# Recognizing the surface of a cupin domain

A surface that mixes hydrocarbon with acid poses a double problem. A binder can gain by covering the nonpolar patches, but any carboxylate it shields from water needs a new polar partner. The target here, a cupin domain-containing protein from an uncultured Microbacterium species, offers such a site, with valines, prolines and a phenylalanine interspersed with aspartates and glutamates. All structures and binding outcomes below are computed, and none is measured.

Target sequence: MRDDAPIAVTQARDRSLDLVPVVDEQIVRGQPRTGFTPVTTALGVEIGVWEMTSGAMTDVETDEVFVVVEGEGTVSVLVDGRPTESFPLAPGVVCRLTAGTTALWEIPHRLRKVYVTAAPPSP

Starting design: MRKFTVSQHPYKLPDGWWVRWIAALPDGKVILRVYYLGEDPDLLEALKKAREEFIKEVEKLLQ

Structure prediction before any mutation:
């Protein structure tokens, strides 16, 4: 029952993740892999850890805030398949993603983030 | 040609594999669905099936 502990901690930078190849339709370059795990739910939101390995992909975003904890890269907004704004990512960067945005993620080595998003609907 | 863009986000928990599918609709709204794939699935085949199911659901909602 660790969900009800008065204090619960996770080291985001080294939390084990099971990475899966990005599906071909989302791949822009290389053979990136991604994975994530929820860590906790608090304040009506889900907090978790996400990682992407080297490569580039497109992704559809939900409402989310994240902080980069390791690695570097670039996230760009795509409009009609073209990048319009690009933002460098590095440890300490805090970013807000708006639902419905298609983003281009370009990661030279790997990037790990802690994310906060609305709790997903129950199955 | 679909009227919406989709993305998948698979993940593993102690009880098995899961996936979240997200669609961005033309009006800017999103659809999110969560599917359980099983304790030890044929992962790529299970993801393919979940994708087909999700796309059918989104297409139905757009009608």
């Amino acid at each position: 029952m660790r969900d009800d502990a008065p204090i619960a901690v996770t080291q985001a930078r080294d939390r084990s993740l099971d990475l899966v190849p990005v599906v071909d339709e989302q791949i822009v370059r290389g053979q990136p892999r991604t994975g994530f795990t929820p860590v906790t739910t608090a304040l009506g939101v889900e907090i978790g850890v996400w990682e992407m390995t080297s490569g580039a992909m497109t992704d559809v975003e939900t409402d989310e805030v994240f902080v980069v904890v390791e690695g570097e890269g670039t996230v760009s907004v795509l409009v009609d398949g073209r990048p319009t704004e690009s933002f460098p990512l590095a440890p300490g960067v805090v970013c807000r993603l708006t639902a419905g945005t298609t983003a281009l993620w370009e990661i030279p080595h790997r990037l790990r983030k802690v994310y906060v998003t609305a709790a997903p609907p129950s199955p | 040609m679909r009227k919406f863009t989709v993305s998948q986000h698979p993940y593993k928990l102690p009880d098995g594999w899961w996936v979240r599918w997200i669609a961005a609709l033309p009006d800017g709204k999103v659809i999110l669905r969560v599917y359980y794939l099983g304790e030890d699935p044929d992962l790529l085949e299970a993801l393919k099936k979940a994708r087909e199911e999700f796309i059918k659901e989104v297409e139905k909602l757009l009608q």

The binder is a 63-residue miniprotein that meets the target mainly through three strands, with further contacts from a helix. Each variant is made from the running best, initially the starting design, and compared with it. Substitutions always refer to the binder.

## P10→A/Y11→D

In the first strand, P10 rests against target V20, and Y11 lies over target F36 and P38. Predicted affinity is far lower with this pair. No reliable binding arrangement emerges, so new contacts cannot be assigned. Losing proline's rigidity or bringing a charge to a nonpolar patch could each be responsible.

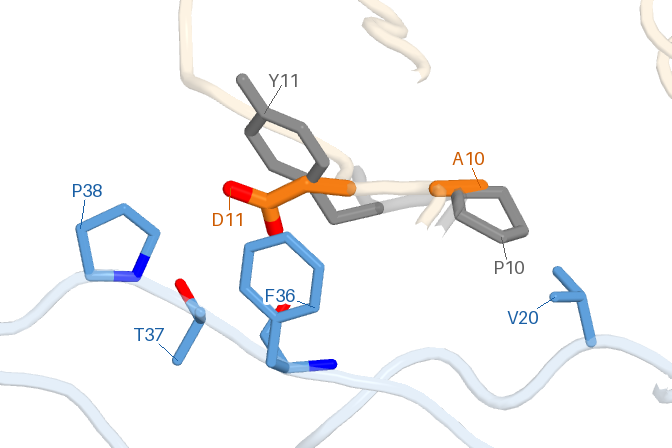
P10→A/Y11→D near target V20, F36 and P38, with old side chains in gray, new ones in orange and target residues in blue. Each close-up shows one of several predicted models, with close polar atoms joined by dashes; the text goes by what most predictions agree on, which may be fewer bonds.

## H9→N/L44→E

H9, in the first strand, contacts target F36 and hydrogen-bonds to target D59, while helical L44 has no lasting contact with the target. The variant is predicted to stabilize the complex and becomes the running best. N9 only grazes F36 and D59, E44 stays clear, and binder V34 gains contact with target P121. A smaller residue at position 9 may let the strands settle, or glutamate may suit the helix; the contacts do not decide the matter.

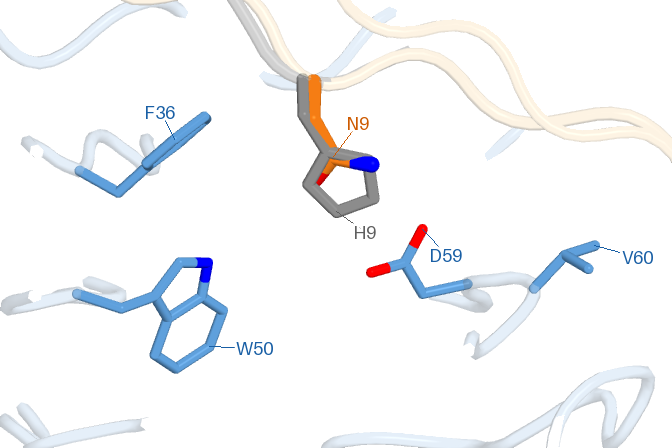
H9→N beside target F36, W50, D59 and V60.

## Y11→F/L43→Y

Y11 covers target F36 and P38, and L43 reaches from the helix to target V20. These substitutions are expected to hurt greatly. F11 retains only F36, Y43 scarcely reaches V20, and binder R20 loses both its salt bridge to target E46 and its contact with target P120. A bulky ring at position 43 may disturb the wider fit, although the missing hydroxyl at 11 could also matter.

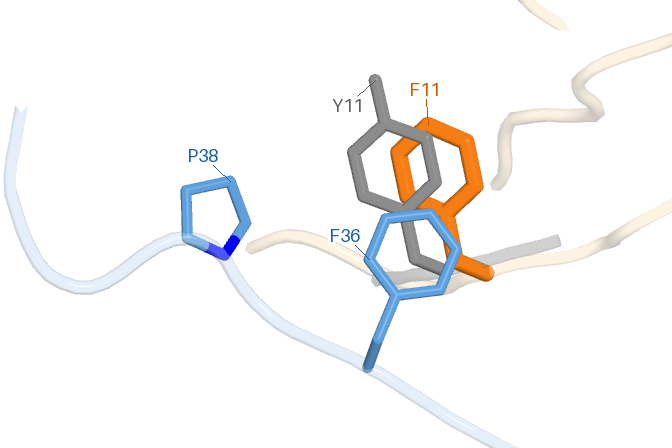
Y11→F beside target F36 and P38.

## N9→P/L43→M

N9 lightly brushes target F36 and D59, and L43 sits against target V20. The combination is predicted to be severely damaging, and the binder's placement becomes uncertain. Proline lacks a backbone NH and, directly before P10, may distort the first strand. A cost from the more flexible methionine cannot be excluded.

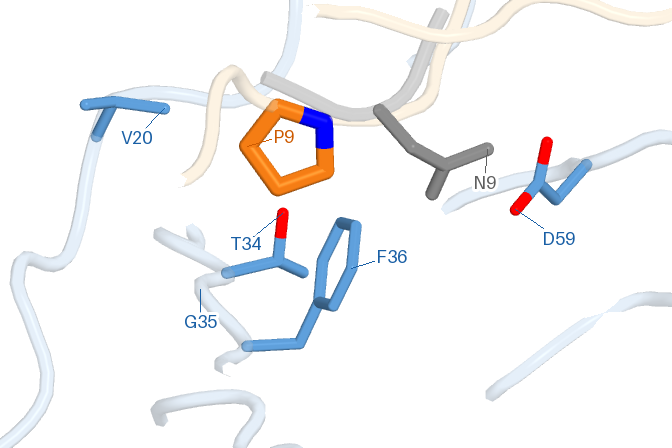
N9→P near target V20, G35, F36 and D59.

## K29→S/V30→I

In the third strand, K29 makes no regular contact with the target, while V30 meets target A99. Predicted affinity is essentially unchanged, and the running best stands. S29 remains unengaged, and I30 reaches target T62 as well as A99, but binder V34 leaves target P121. There appears to be room for an extra methylene, without a net reward.

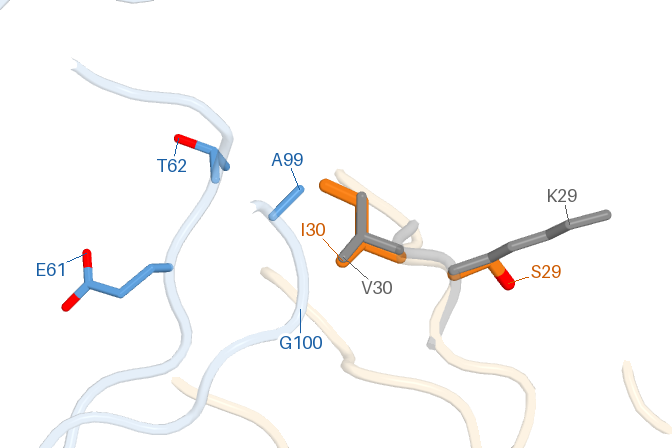
K29→S/V30→I near target T62, A99 and G100.

## R20→Q/I22→F

In the second strand, R20 lies against target F36 and P120 and pairs with target E46, while I22 covers target V60 and T62. The variant is predicted to destabilize the complex strongly. Q20 keeps only F36, and F22 holds the contacts of isoleucine. Binder A24 gains target V60, but binder Y11, V34 and L43 all lose contacts. Neutral glutamine cannot form the salt bridge, and the larger ring may also shift the sheet.

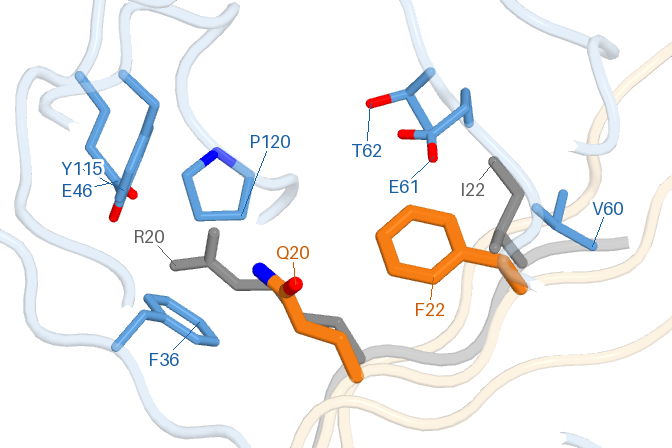
R20→Q/I22→F with target F36, E46, V60, T62 and P120.

## V30→I/K60→E

V30 touches target A99, whereas binder K60, late in the helix, does not engage the target. These substitutions are predicted to be tolerated without benefit and are not kept. I30 again adds target T62 while binder V34 loses target P121, which suggests that this exchange follows from the isoleucine. E60 makes no contact, and the charge reversal has no evident effect.

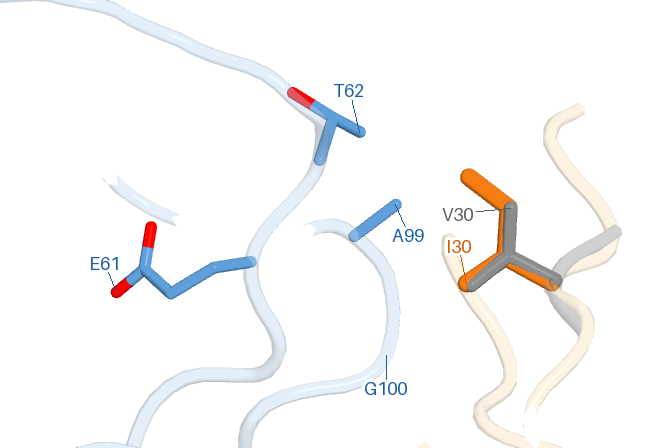
V30→I beside target E61, T62, A99 and G100.

## N9→S/R51→H

N9 skims target F36 and D59, and helical R51 forms a salt bridge with target E25. The predicted affinity stays about level, leaving the running best in place. S9 contacts F36, H51 touches and hydrogen-bonds to E25, and binder R2 takes over the salt bridge. Binder V34 and L43 lose their nonpolar contacts. E25 seems able to accept different partners.

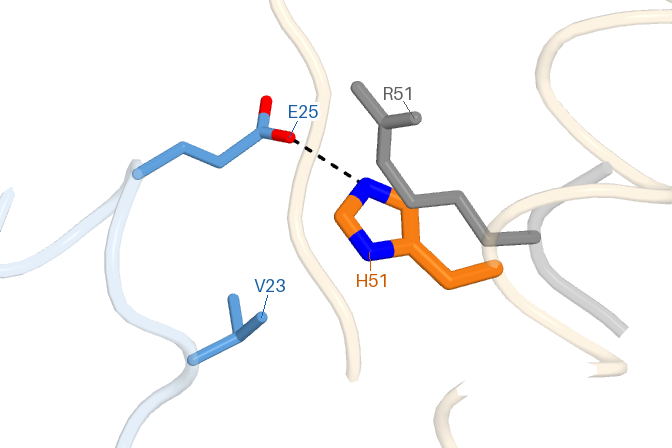
R51→H near target V23 and E25.

## L13→F/I22→V

L13, in the first strand, makes glancing contact with target T37 and P38, and I22 covers target V60 and T62. This pair is expected to hurt. F13 settles against P38 and V22 keeps both neighbors, so the contacts offer no clear explanation. Valine may fill the space less completely, or phenylalanine may fit the binder's own fold poorly.

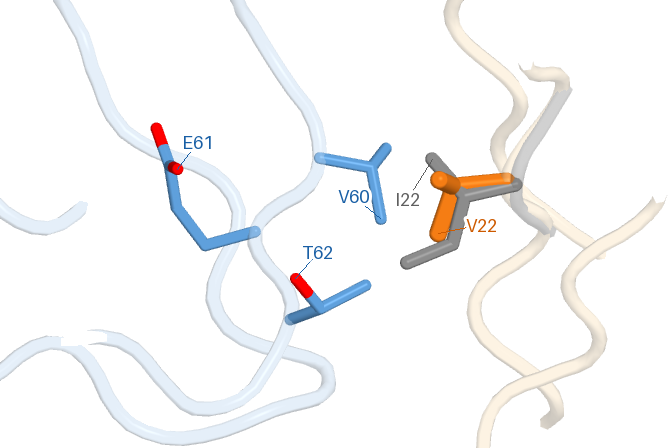
I22→V beside target V60, E61 and T62.

## L13→D/A24→I

L13 lies at the fringe of target T37 and P38, and A24, in the second strand, sits against target G100. Predicted affinity is much lower. D13 drops out of contact, I24 touches target V60 as well as G100, and binder L43 loses target V20. A branched side chain may wedge apart surfaces that alanine lets approach closely, though another acid near this acidic target could also be costly.

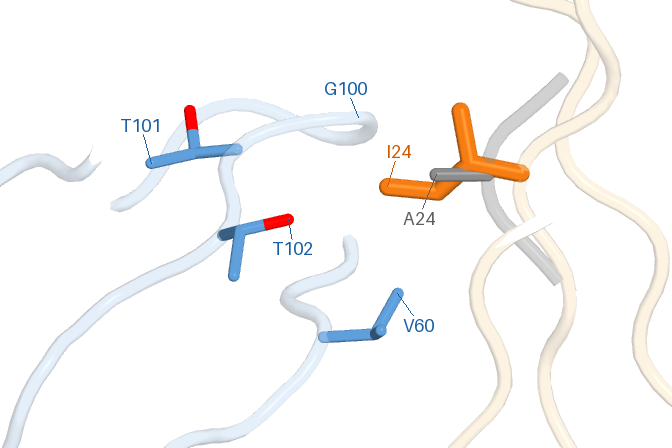
A24→I near target V60, G100 and T102.

## W21→M/K60→E

Neither W21, in the second strand, nor helical K60 has a persistent contact with the target. The variant is predicted to be advantageous and becomes the running best. The new side chains also stay off the target, but binder A24 regains target V60 and binder R51 loses its salt bridge to target E25. Since K60→E brings no gain alongside V30→I, methionine is the likelier contributor, perhaps through packing within the binder. It is not tested alone, however.

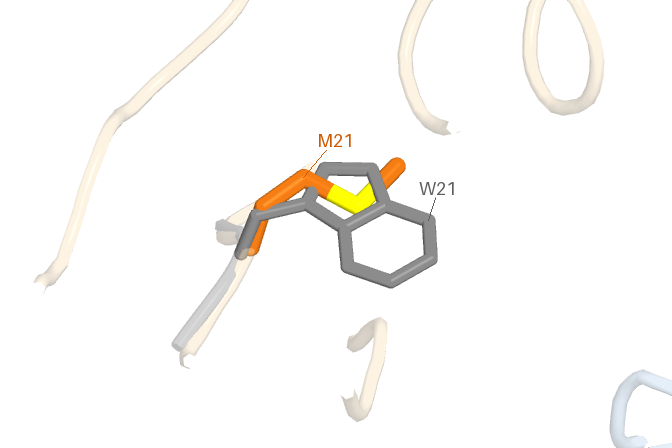
W21→M, with no target residue close enough to be drawn.

## Y11→F/R20→Y

Y11 now contacts just target F36, while R20 spans target F36, P120 and E46. The substitutions are predicted to destabilize the complex. Both new rings meet F36, but Y20 reaches neither E46 nor P120. Binder L13 gains target P38, while binder W18 and L32 release the target's C-terminal prolines, P120, P121 and P123. An aromatic ring apparently replaces only the nonpolar part of arginine's role.

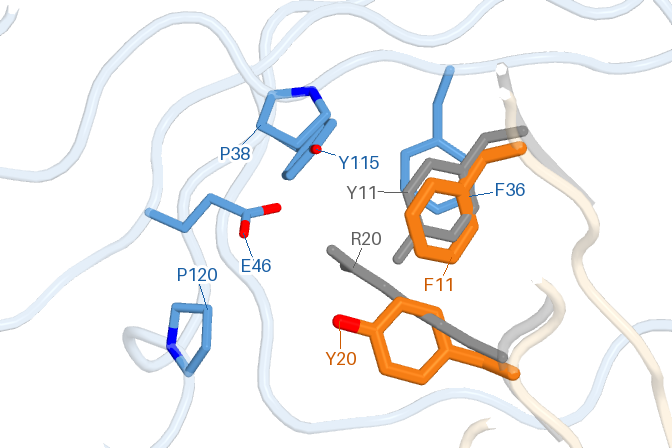
Y11→F/R20→Y with target F36, P38, E46 and P120.

## Q8→M/Y11→M

Q8, in the first strand, touches target V23 and makes a backbone hydrogen bond to target Q26, and Y11 rests on target F36. A large fall in affinity is predicted. The methionines preserve these contacts, yet the binder shifts. Its N9 and P10 gain target D59 and V23, respectively, while its R20 loses F36 and E46 and its W18 loses P123. The damage may come from this displacement, whose cause is unclear.

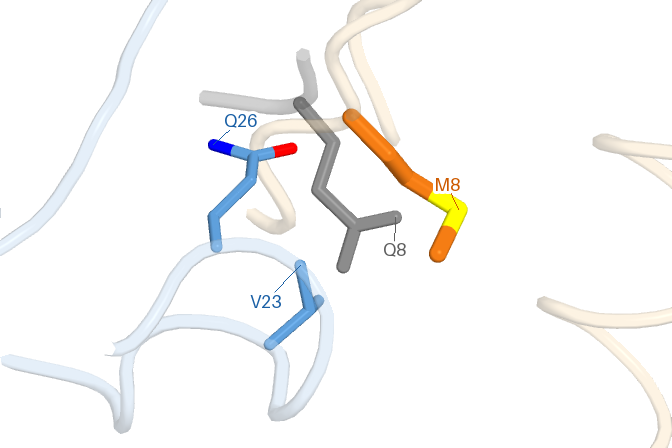
Q8→M beside target V23 and Q26.

## W18→N/R20→A

In the second strand, W18 lies against target P123, and R20 engages target F36, P120 and E46. Predicted affinity is lower. Neither replacement maintains contact, and binder L32 loses target P120 and P121, although binder L13 gains target P38. The short side chains probably leave the prolines uncovered and the glutamate unpaired.

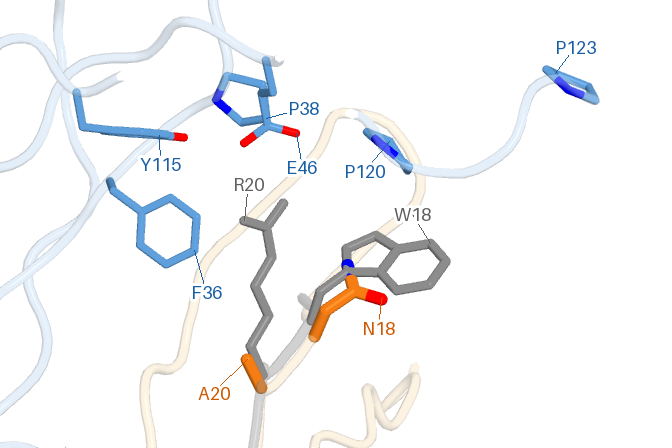
W18→N/R20→A with target F36, E46, P120 and P123.

## P10→R/R20→Q

P10 meets target V20, and R20 joins target F36, P120 and E46. The pair is predicted to be highly damaging. R10 keeps V20 and adds a hydrogen bond to the backbone of target P21, but Q20 disengages, and binder W18 and L32 lose the C-terminal prolines. The new bond seems a poor exchange for the salt bridge and proline's backbone restraint.

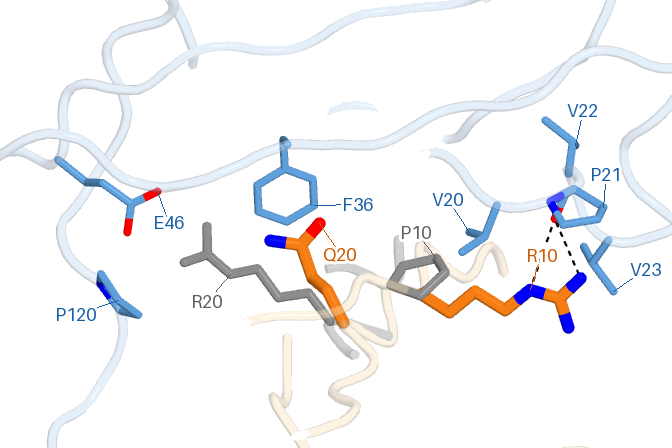
P10→R/R20→Q with target V20, P21, F36, E46 and P120.

## R20→K/L43→I

R20 pairs with target E46 beside target F36 and P120, while L43 contacts target V20. These conservative substitutions are expected to hurt. K20 retains only F36, I43 hardly meets V20, and binder W18 and L32 again lose the prolines. Charge alone appears insufficient at position 20, where arginine's reach and flat guanidinium group may matter. Isoleucine's different branching could add to the loss.

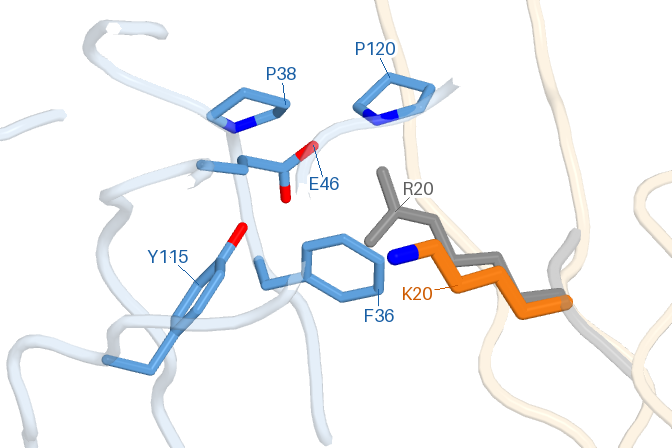
R20→K beside target F36, E46 and P120.

## S7→A/P10→I

S7, in the first strand, nestles against target D59 and V60, hydrogen-bonding to D59 and to the V60 backbone. P10 touches target V20. Predicted affinity drops sharply. A7 keeps its neighbors but loses the hydrogen bonds, and I10 adds target V23. The binder moves: its N9 bonds to D59 and its L13 meets target T37, but its R20 loses E46 and P120 and its W18 loses P123. The serine hydroxyl, the proline ring or both probably help position the strand.

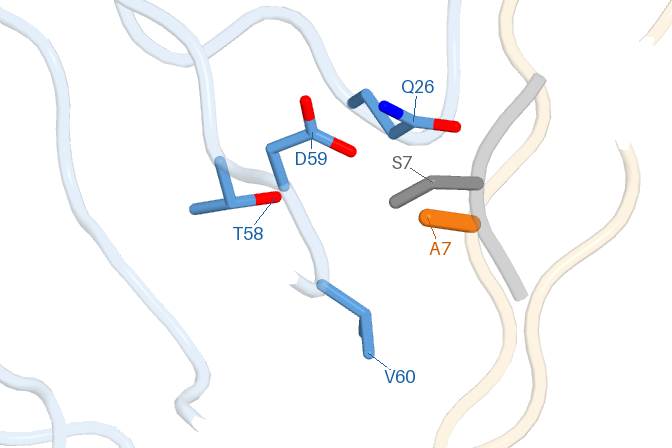
S7→A beside target T58, D59 and V60.

## Y11→N/I22→M

Y11 contacts target F36, and I22 covers target V60 and T62. The variant is predicted to be tolerated, with no real gain, and is not carried forward. N11 still meets F36, now joined by binder N9, while M22 keeps only V60 and binder L32 loses target P120. Position 11 therefore seems not to require an aromatic ring, which cautions against blaming earlier losses on tyrosine's removal alone.

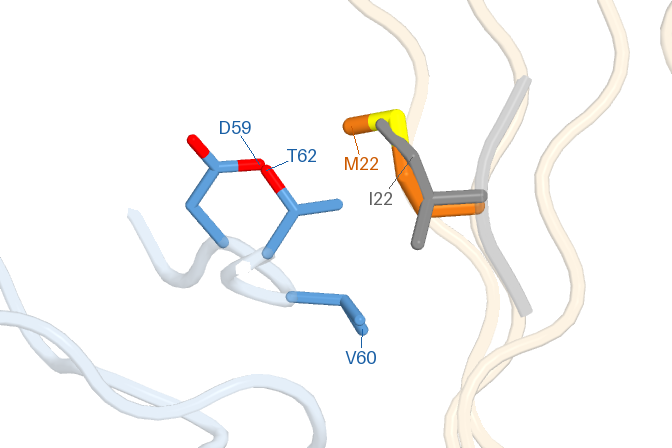
Y11→N/I22→M, showing I22→M beside target D59, V60 and T62.

## What the target wants from a binder

The overall best design carries H9→N/W21→M/L44→E/K60→E. Its predicted affinity is far higher than that of the start, and its interface is modelled with confidence, although none of the four new side chains is a main contact.

Final design: MRKFTVSQNPYKLPDGWWVRMIAALPDGKVILRVYYLGEDPDLEEALKKAREEFIKEVEELLQ

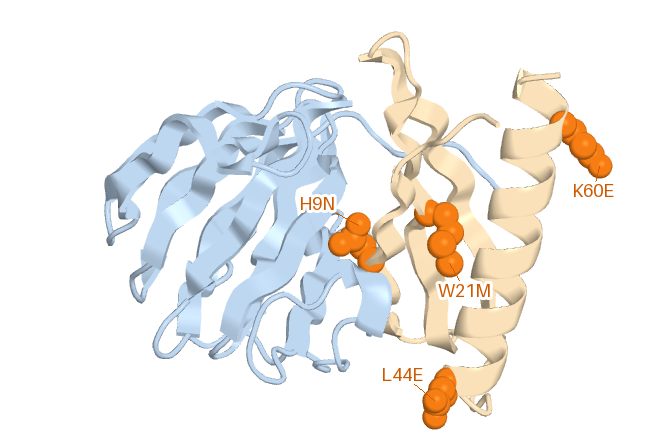
The final complex, with the target in pale blue, the binder in pale orange and side chains that differ from the start as orange spheres.

Because substitutions come in pairs, preferences at single positions remain inferences. The predictions favor arginine at binder position 20, pairing with target E46 while lying against F36 and P120; every variant that replaces it fares worse. They also favor a small hydroxyl side chain at position 7 for target D59 and the V60 backbone, and proline at 10 and leucine at 43 against target V20.

Nonpolar coverage completes the modelled interface. Binder W18, L32 and V34 cover the target's C-terminal prolines, and binder W17 meets target D18 and V20. Around target V60, the predictions favor isoleucine or methionine at binder position 22 and a small residue at 24. There is more latitude at 9 (asparagine or serine), 11 (tyrosine or asparagine) and 30 (valine or isoleucine), and the salt bridge from binder R51 appears dispensable.

The predictions argue against proline at position 9, bulk at 24 or 43, and new local contacts won at the expense of the arginine's salt bridge and the hold on the target's prolines.